# Side-chain swaps in a nanobody against a putative microplusin from Ixodes

A methionine stands out on the target, a putative microplusin from Ixodes ticks, at a largely helical site that also offers acidic side chains and exposed backbone. The binder is a 125-residue nanobody. All structures and binding outcomes here come from computational prediction, not measurement.

Target sequence: MKALLFTMTALLLCYSSVSLDYCELEYPDLHKWAVCVGLHSSVNLRTRILEVGKTLSCRNFLCTFGKFCLEGSPDMVLPVHFTAERIAELVTLWKECNLGN

Starting nanobody: QVQLQESGGGLVQAGGSLRLSCAASGRTSSIRSTGWFRKAPGKEREFVAAIRLSSGIIYYADSVKGRFAFSRDNAKNTVYLQMNSLKPEDTAVYYCVAVVPREGSTTSRASEDYWGQGTQVTVSS

The predicted pose of the binder on its target:
Amino acid sequence: MKALLFTMTALLLCYSSVSLDYCELEYPDLHKWAVCVGLHSSVNLRTRILEVGKTLSCRNFLCTFGKFCLEGSPDMVLPVHFTAERIAELVTLWKECNLGN
Amino acid sequence: QVQLQESGGGLVQAGGSLRLSCAASGRTSSIRSTGWFRKAPGKEREFVAAIRLSSGIIYYADSVKGRFAFSRDNAKNTVYLQMNSLKPEDTAVYYCVAVVPREGSTTSRASEDYWGQGTQVTVSS
Repeated sequence: MKALLFTMTALLLCYSSVSLDYCELEYPDLHKWAVCVGLHSSVNLRTRILEVGKTLSCRNFLCTFGKFCLEGSPDMVLPVHFTAERIAELVTLWKECNLGN
Repeated sequence: QVQLQESGGGLVQAGGSLRLSCAASGRTSSIRSTGWFRKAPGKEREFVAAIRLSSGIIYYADSVKGRFAFSRDNAKNTVYLQMNSLKPEDTAVYYCVAVVPREGSTTSRASEDYWGQGTQVTVSS
């Protein structure tokens, strides 16, 4: 029962909720999201964000995500730097970290 | 503000080659990066290749690395995607995209994306 409910819930979330547009946040909320991603991301994702940040001369995630918004929309920029699996984690964190109520 | 025209799509046998072109017009001096995405039926849009114009760094998706080559002709405001060793799974509509600065935003968004209409690439087995 619980495994089936979790599976169906995960499928519905994947299908209906790909809307990760952190560039529509005002800068203070982008900061909150970047901090939350830093605290709650897996080692795999965090390590990759740090790698990309180095290529952008960034020392923190706020700088990195801010520069992503200079590079283009998240739909364009995220696939340049991240695998589909890492993007799926960012989508999950978007929902968990979006504390803007 | 920026218009993009793709060309060079078509039908090709597996193992074959195609070269896609994307000609930009309008405010082309504002373009910060340009690239290629593709969309196959039943799949999400997938990144293929892009260039950051300020650094000249070119990025490729792992699925096309070593087979596709991105290039540009600045005099013609045109970018190209040379596609070699084509596979049936490369079948998709290929879209050119260009990124320019966005003015007057109250959000963190500092750029805007412009997309071409797409060109169909079909790879038969």

Numbering runs sequentially along each chain and follows no antibody scheme. At the start, binder F37, V97 and V99 surround that methionine, target M76. Binder residues 107–111, in CDR3, run along target C23–L25 and C69–G72, while binder R45, R52, R102 and R109 form salt bridges. Every swap is in the binder, and each candidate is built on and compared with the baseline, the best design so far.

## 1. T106→K and S111→Y

In CDR3, T106 grazes target E26, and S111 hydrogen-bonds to the backbone of target C69 and G72. The pair is likely an improvement and becomes the baseline.

K106 still only grazes E26, whereas Y111 lies against target C23, G72 and S73. The pose shifts, adding contact with target D75 and shedding some with E71, V80 and H81. The ring's broad surface plausibly explains the gain, though neither swap is tested alone.

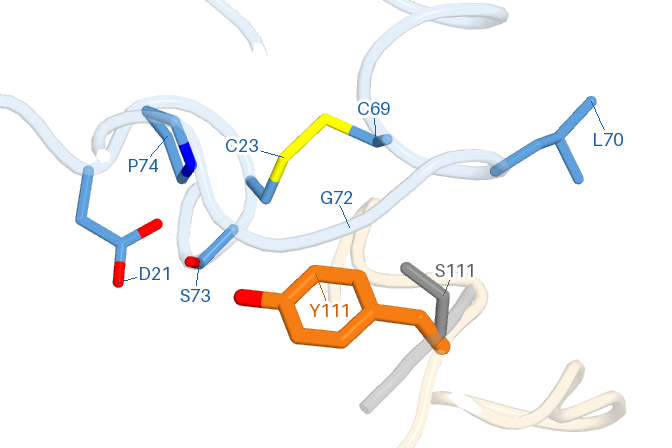
S111→Y near target C23, G72 and S73, with the old side chain gray, the new one orange and target residues blue. Throughout, dashed lines are the polar contacts of just the one model drawn; some don't hold up in repeat predictions, and the text doesn't count them.

## 2. T34→M and R52→V

T34 in CDR1 brushes target M76, and R52 in CDR2 forms a salt bridge with target E71. What these swaps do is reduce predicted binding, so the baseline stays.

M34 remains marginal and V52 finds no steady partner. Binder S33 gains a hydrogen bond to the E71 backbone, apparently too little to offset a salt bridge lost with no packing in its place.

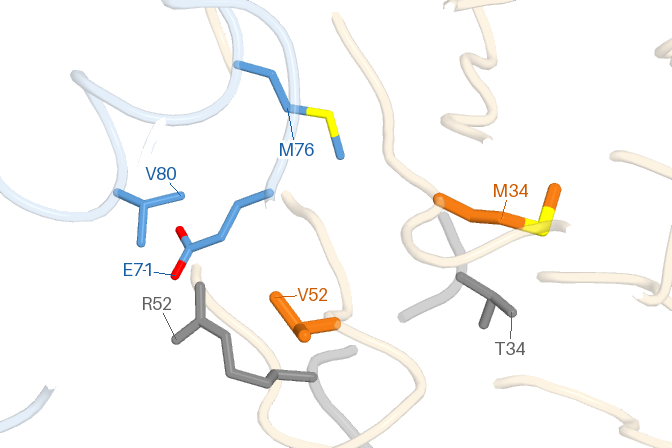
R52→V and T34→M near target E71, M76 and V80.

## 3. S55→G, E103→R, T107→S and Y111→S

S55 (CDR2) and E103 (CDR3) have no steady partners. T107 hydrogen-bonds to the target C23 backbone and contacts E24, and Y111 covers target C23, G72 and S73. The computed call is far worse, and the set is dropped.

No reliable pose emerges. Losing the ring may contribute, but the starting design docks with serine at 111, so that swap is an incomplete explanation.

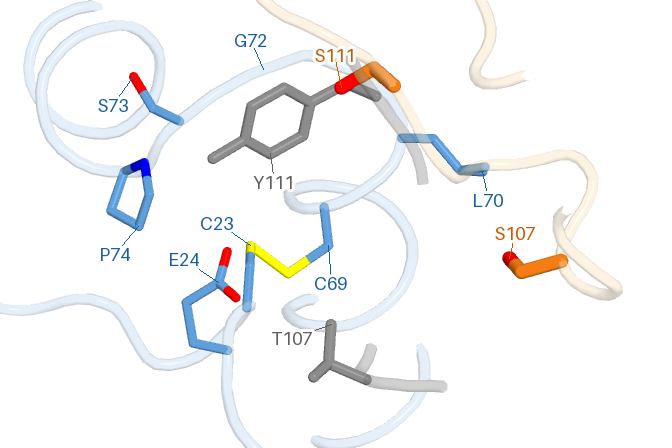
Y111→S and T107→S, overlaid on the earlier pose, near target C23, E24 and G72.

## 4. S33→R, S108→G and Y111→G

S33 in CDR1 skims target E71 and M76. S108 pairs its backbone with target C23 and L25, and Y111 rests beside C23 and G72. Carrying these swaps, the binder is predicted to interact far more weakly than the baseline.

Its placement is uncertain. Two glycines remove side-chain contacts and could loosen a loop that must hold its backbone in register.

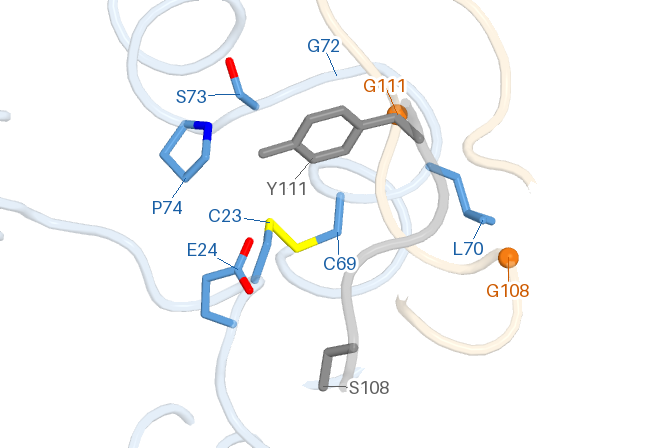
Y111→G and S108→G near target C23, E24 and C69.

## 5. S33→A, V99→T and Y111→W

S33 lies at the edge of target E71 and M76, V99 in CDR3 contacts M76, and Y111 covers target C23, G72 and S73. If the binder takes on these swaps, its engagement will likely be severely impaired.

The complex cannot be modelled with confidence. Tryptophan may be too large for the tyrosine's place, but the three effects cannot be separated.

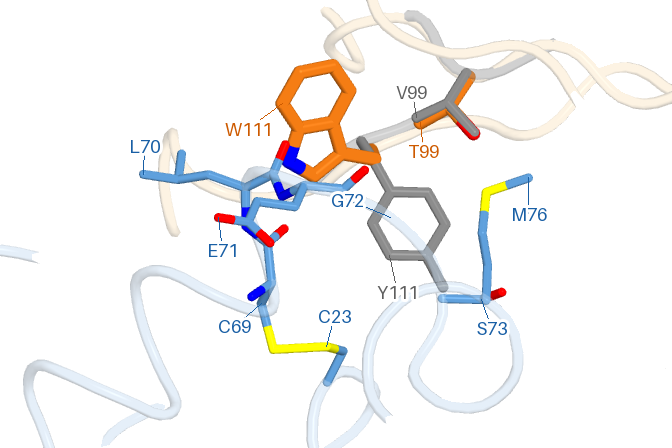
Y111→W and V99→T, overlaid on the earlier pose, near target C23, G72 and M76.

## 6. R32→L, S33→D, V97→I and T107→F

In CDR1, R32 grazes target L70 and S33 grazes E71 and M76. In CDR3, V97 meets target M76 and T107 bonds to the C23 backbone. Toward this target, the combination is predicted to be strongly unfavorable.

No dependable pose results. Phenylalanine lacks threonine's hydrogen-bonding hydroxyl, and aspartate would bring negative charge near target E71. Either could matter.

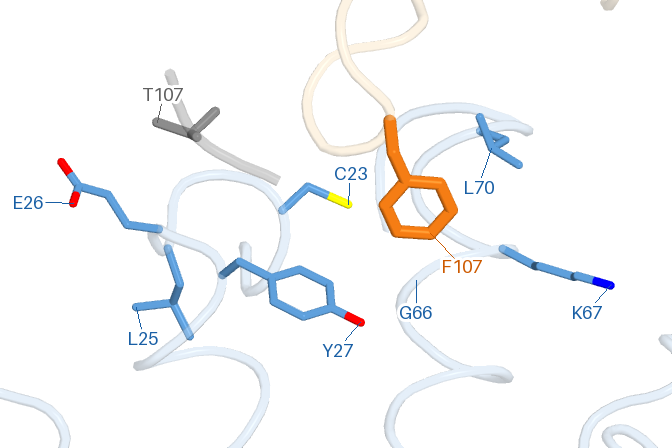
T107→F, overlaid on the earlier pose, near target C23, L25 and Y27.

## 7. R52→V, L53→G and Y59→Q

All three sit in CDR2. R52 pairs with target E71, L53 has no steady contact, and Y59 leans on target V80. The trio is likely a large improvement and becomes the baseline.

V52 now nestles among target E71, M76, V77 and V80, G53 skims E71, and Q59 keeps the V80 contact. Binder S33 bonds to the E71 backbone, and Y111 reaches target C69. The same valine finds no partner in candidate 2, so its value appears to depend on context. Smaller neighbors may let CDR2 settle against the hydrophobic patch.

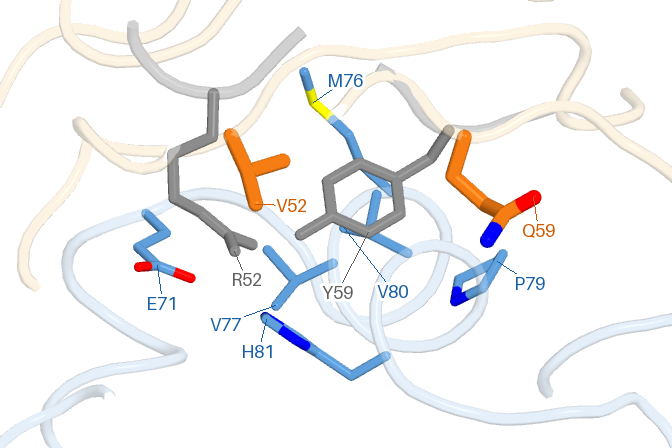
R52→V and Y59→Q near target E71, M76, V77 and V80, with the old binder overlaid on the new pose.

## 8. S33→Y, I51→T, P101→Q and R109→H

S33 bonds to the target E71 backbone, while I51 (CDR2) and P101 (CDR3) brush target M76 and L70, respectively. R109 pairs with the target C23 backbone and forms a salt bridge with E24. These swaps sharply reduce predicted binding and are discarded.

The binder has no well-defined position. Histidine, shorter and mostly neutral, is unlikely to keep the salt bridge, and tyrosine may crowd position 33.

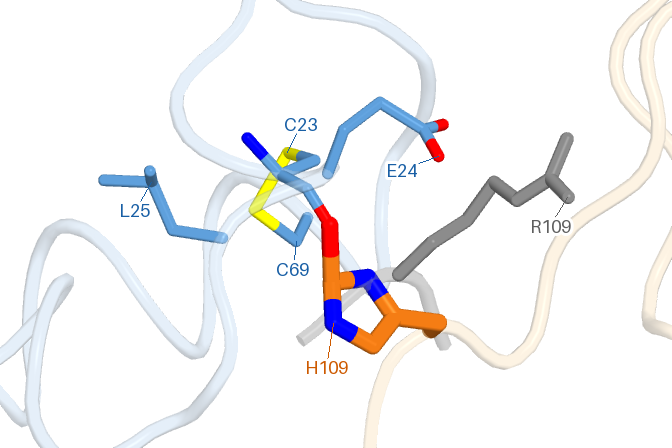
R109→H near target C23, E24 and L25.

## 9. R32→N, T34→M, V99→A and E103→R

R32 skims target L70 and E71, T34 skims M76, V99 contacts G72 and M76, and E103 has no steady partner. The computed call is better, and all four are carried forward.

N32 hydrogen-bonds to the target L70 backbone, a role suited to its short amide. M34 and A99 make only light contact, and R103 none that lasts. Target M76 gains binder F47 as a partner while losing V52 and V97. The new hydrogen bond is a plausible source of the gain, but is not isolated.

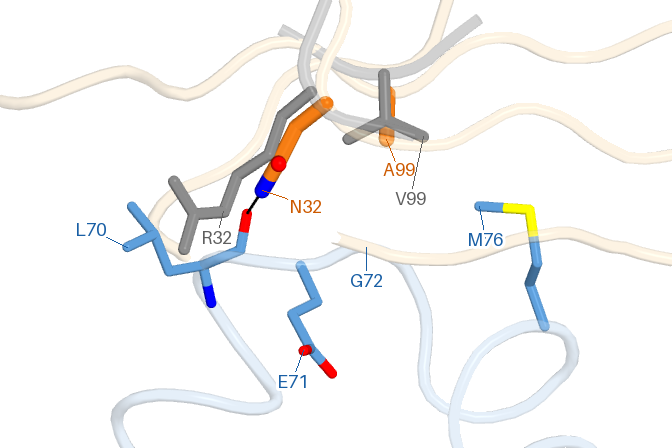
V99→A and R32→N near target L70, G72 and M76.

## 10. P101→R, S108→R and Y111→E

P101 rests on target L70. S108 bonds to target C23 and L25 and contacts L30, while Y111 spans target C23, C69, G72 and S73 and pairs with the C69 backbone. With these swaps, the modelled interaction is far weaker than the baseline's.

No trustworthy pose appears. Three charged side chains replace residues that fit against uncharged surface, probably a costly exchange.

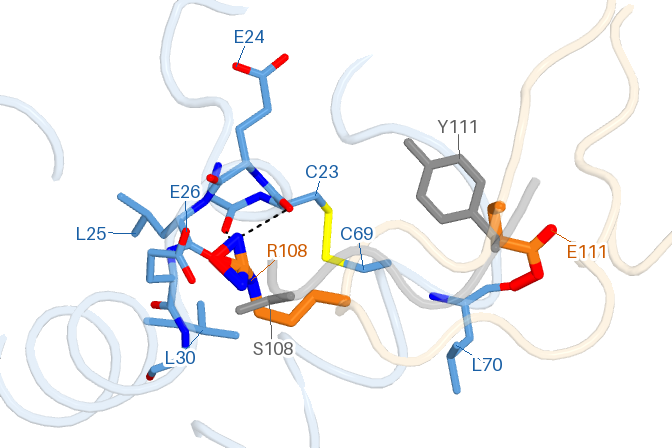
S108→R and Y111→E near target C23, L25, L30 and C69.

## 11. K106→D, T107→S and S108→T

K106 grazes target E26, T107 engages C23 and E24, and S108 pairs backbone to backbone with C23 and L25. If the binder adopts these swaps, its engagement will likely be greatly impaired.

D106 brushes target Y27, and S107 bonds to Y27 instead of C23. T108 contacts target C23, L25, Y27 and L30 and keeps hydrogen bonds to C23 and L25, but loses the backbone pairing. Binder A110 and Y111 also lose their backbone bonds to target C69, and P101 leaves L70. Even conservative changes seem able to pull this loop out of register.

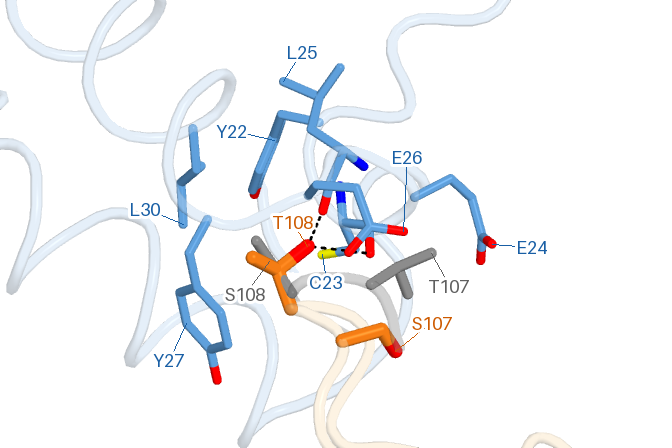
S108→T and T107→S near target C23, L25 and Y27.

## 12. G53→R and S108→R

G53 skims target E71, and S108 is bonded to target C23 and L25 beside L30. The predicted effect on binding is strongly unfavorable.

R53 finds no steady partner despite the nearby glutamate. R108 keeps the backbone pairing and lies along target E26, Y27 and L30. Binder T107 and R109 add contacts, but V52 loses target V77 and P101 loses L70. The added bulk may ease the binder off these hydrophobic residues, though the contacts do not fully explain so large a drop.

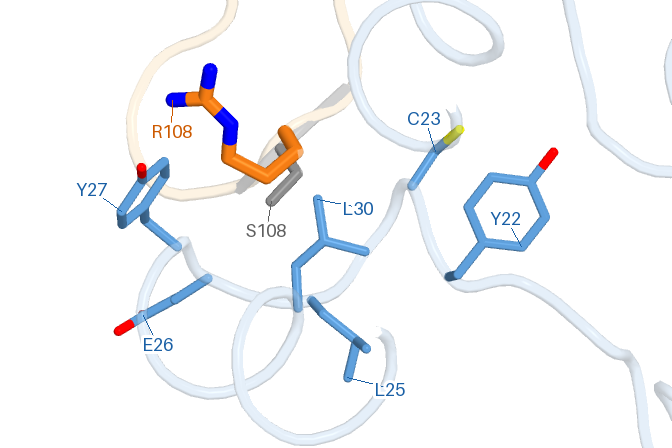
S108→R near target E26, Y27 and L30.

## 13. A50→M, G53→P, K106→A and Y111→L

A50 in CDR2 contacts target M76, G53 and K106 graze target E71 and E26, respectively, and Y111 spans target C23, C69, G72 and S73. The set is likely a major setback.

The pose shifts. M50 and P53 both reach target E71, M50 retains M76, and A106 stays peripheral. L111 keeps only target G72, and binder V52 loses V77. Leucine apparently cannot replace the flat ring, although the CDR2 swaps may share responsibility.

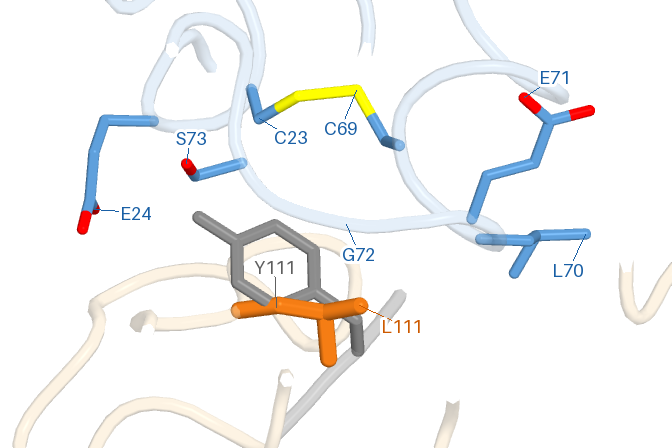
Y111→L near target C23, C69, G72 and S73.

## 14. S33→Y, G35→D and A110→G

S33 bonds to the target E71 backbone, and G35 in CDR1 brushes M76. A110 pairs with the target C69 backbone and contacts L70. These swaps greatly reduce expected binding.

The model settles on no clear arrangement. Aspartate would put a charge beside the target methionine, and glycine removes the methyl group facing L70.

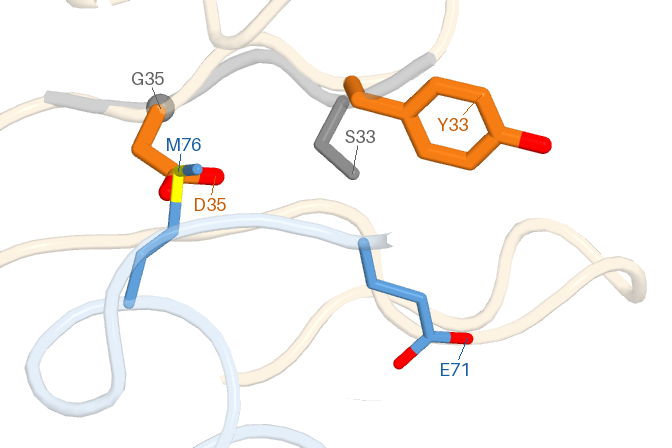
S33→Y and G35→D, overlaid on the earlier pose, near target E71 and M76.

## 15. Q59→Y and A99→H

Q59 lies against target P79 and V80, and A99 lightly contacts target E71, G72 and M76. The computed call is far worse.

The docking is unreliable. Earlier baselines accommodate tyrosine at 59, so histidine crowding position 99 is the likelier cause, though tyrosine may no longer suit the remodelled CDR2.

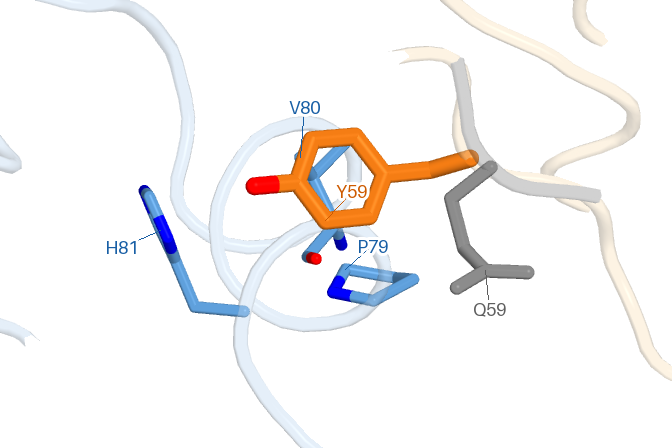
Q59→Y, overlaid on the earlier pose, near target P79, V80 and H81.

## 16. S33→R and V52→R

S33 bonds to the target E71 backbone, and V52 sits against target E71, V77 and V80. With both arginines, the predicted interaction is far weaker than the baseline's.

No credible pose is found. Arginine at 52 pairs with E71 in earlier baselines, but two long, like-charged side chains may crowd and repel each other here.

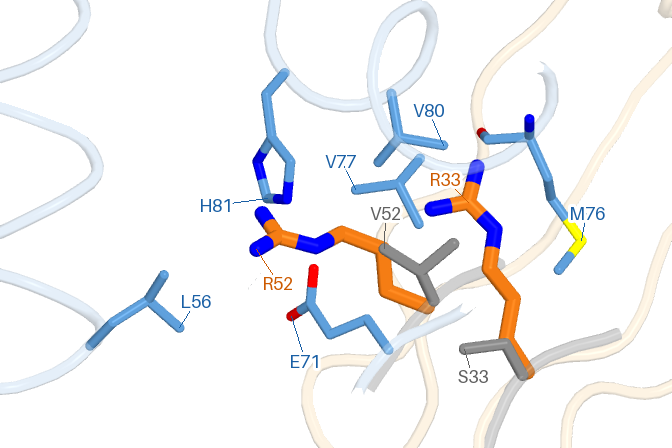
V52→R and S33→R, overlaid on the earlier pose, near target E71, V77 and V80.

## 17. S33→I, S108→E, R109→G and A110→I

S33 bonds to target E71. Binder S108, R109 and A110 pair with the backbone of target C23, L25 and C69, and R109 also forms a salt bridge with E24. With these swaps, engagement will likely be severely impaired.

The pose is again unresolved. Removing arginine and adding glutamate near acidic target E24 and E26 probably replaces attraction with repulsion.

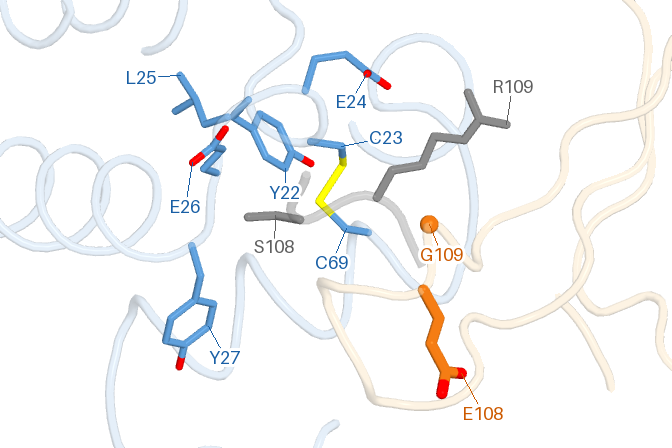
S108→E and R109→G, overlaid on the earlier pose, near target C23, E24 and E26.

## What the target asks of a binder

The best design is candidate 9, which also carries the swaps of candidates 1 and 7. Its interface is modelled with confidence, and it is predicted to bind far better than the starting nanobody.

Final sequence: QVQLQESGGGLVQAGGSLRLSCAASGRTSSINSMGWFRKAPGKEREFVAAIVGSSGIIQYADSVKGRFAFSRDNAKNTVYLQMNSLKPEDTAVYYCVAAVPRRGSKTSRAYEDYWGQGTQVTVSS

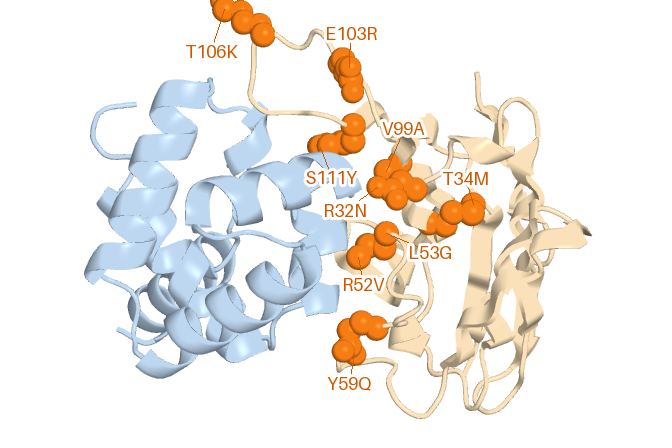
The whole final complex, with the target pale blue, the binder pale orange and side chains that differ from the start as orange spheres.

The predictions favor a CDR3 that follows the target's backbone at C23, L25 and C69. In the binder, that means small hydroxyl-bearing residues at 107 and 108, arginine at 109 for target E24, alanine at 110 and proline at 101 for target L70, and tyrosine at 111 across target C23, G72 and S73.

They also favor hydrophobic cover for target M76, V77, P79 and V80, supplied by binder F37, F47, A50 and V52, the last accompanied by G53 and Q59. Short polar side chains at binder 32 and 33 suit the backbone of target L70 and E71.

Bulk at binder 33, 53, 99 or 108, acidic residues or glycine in the 106–111 stretch, and loss of the tyrosine at 111 all accompany poorer predictions. Because swaps always come in groups, these cautions are inferences and not single-residue verdicts.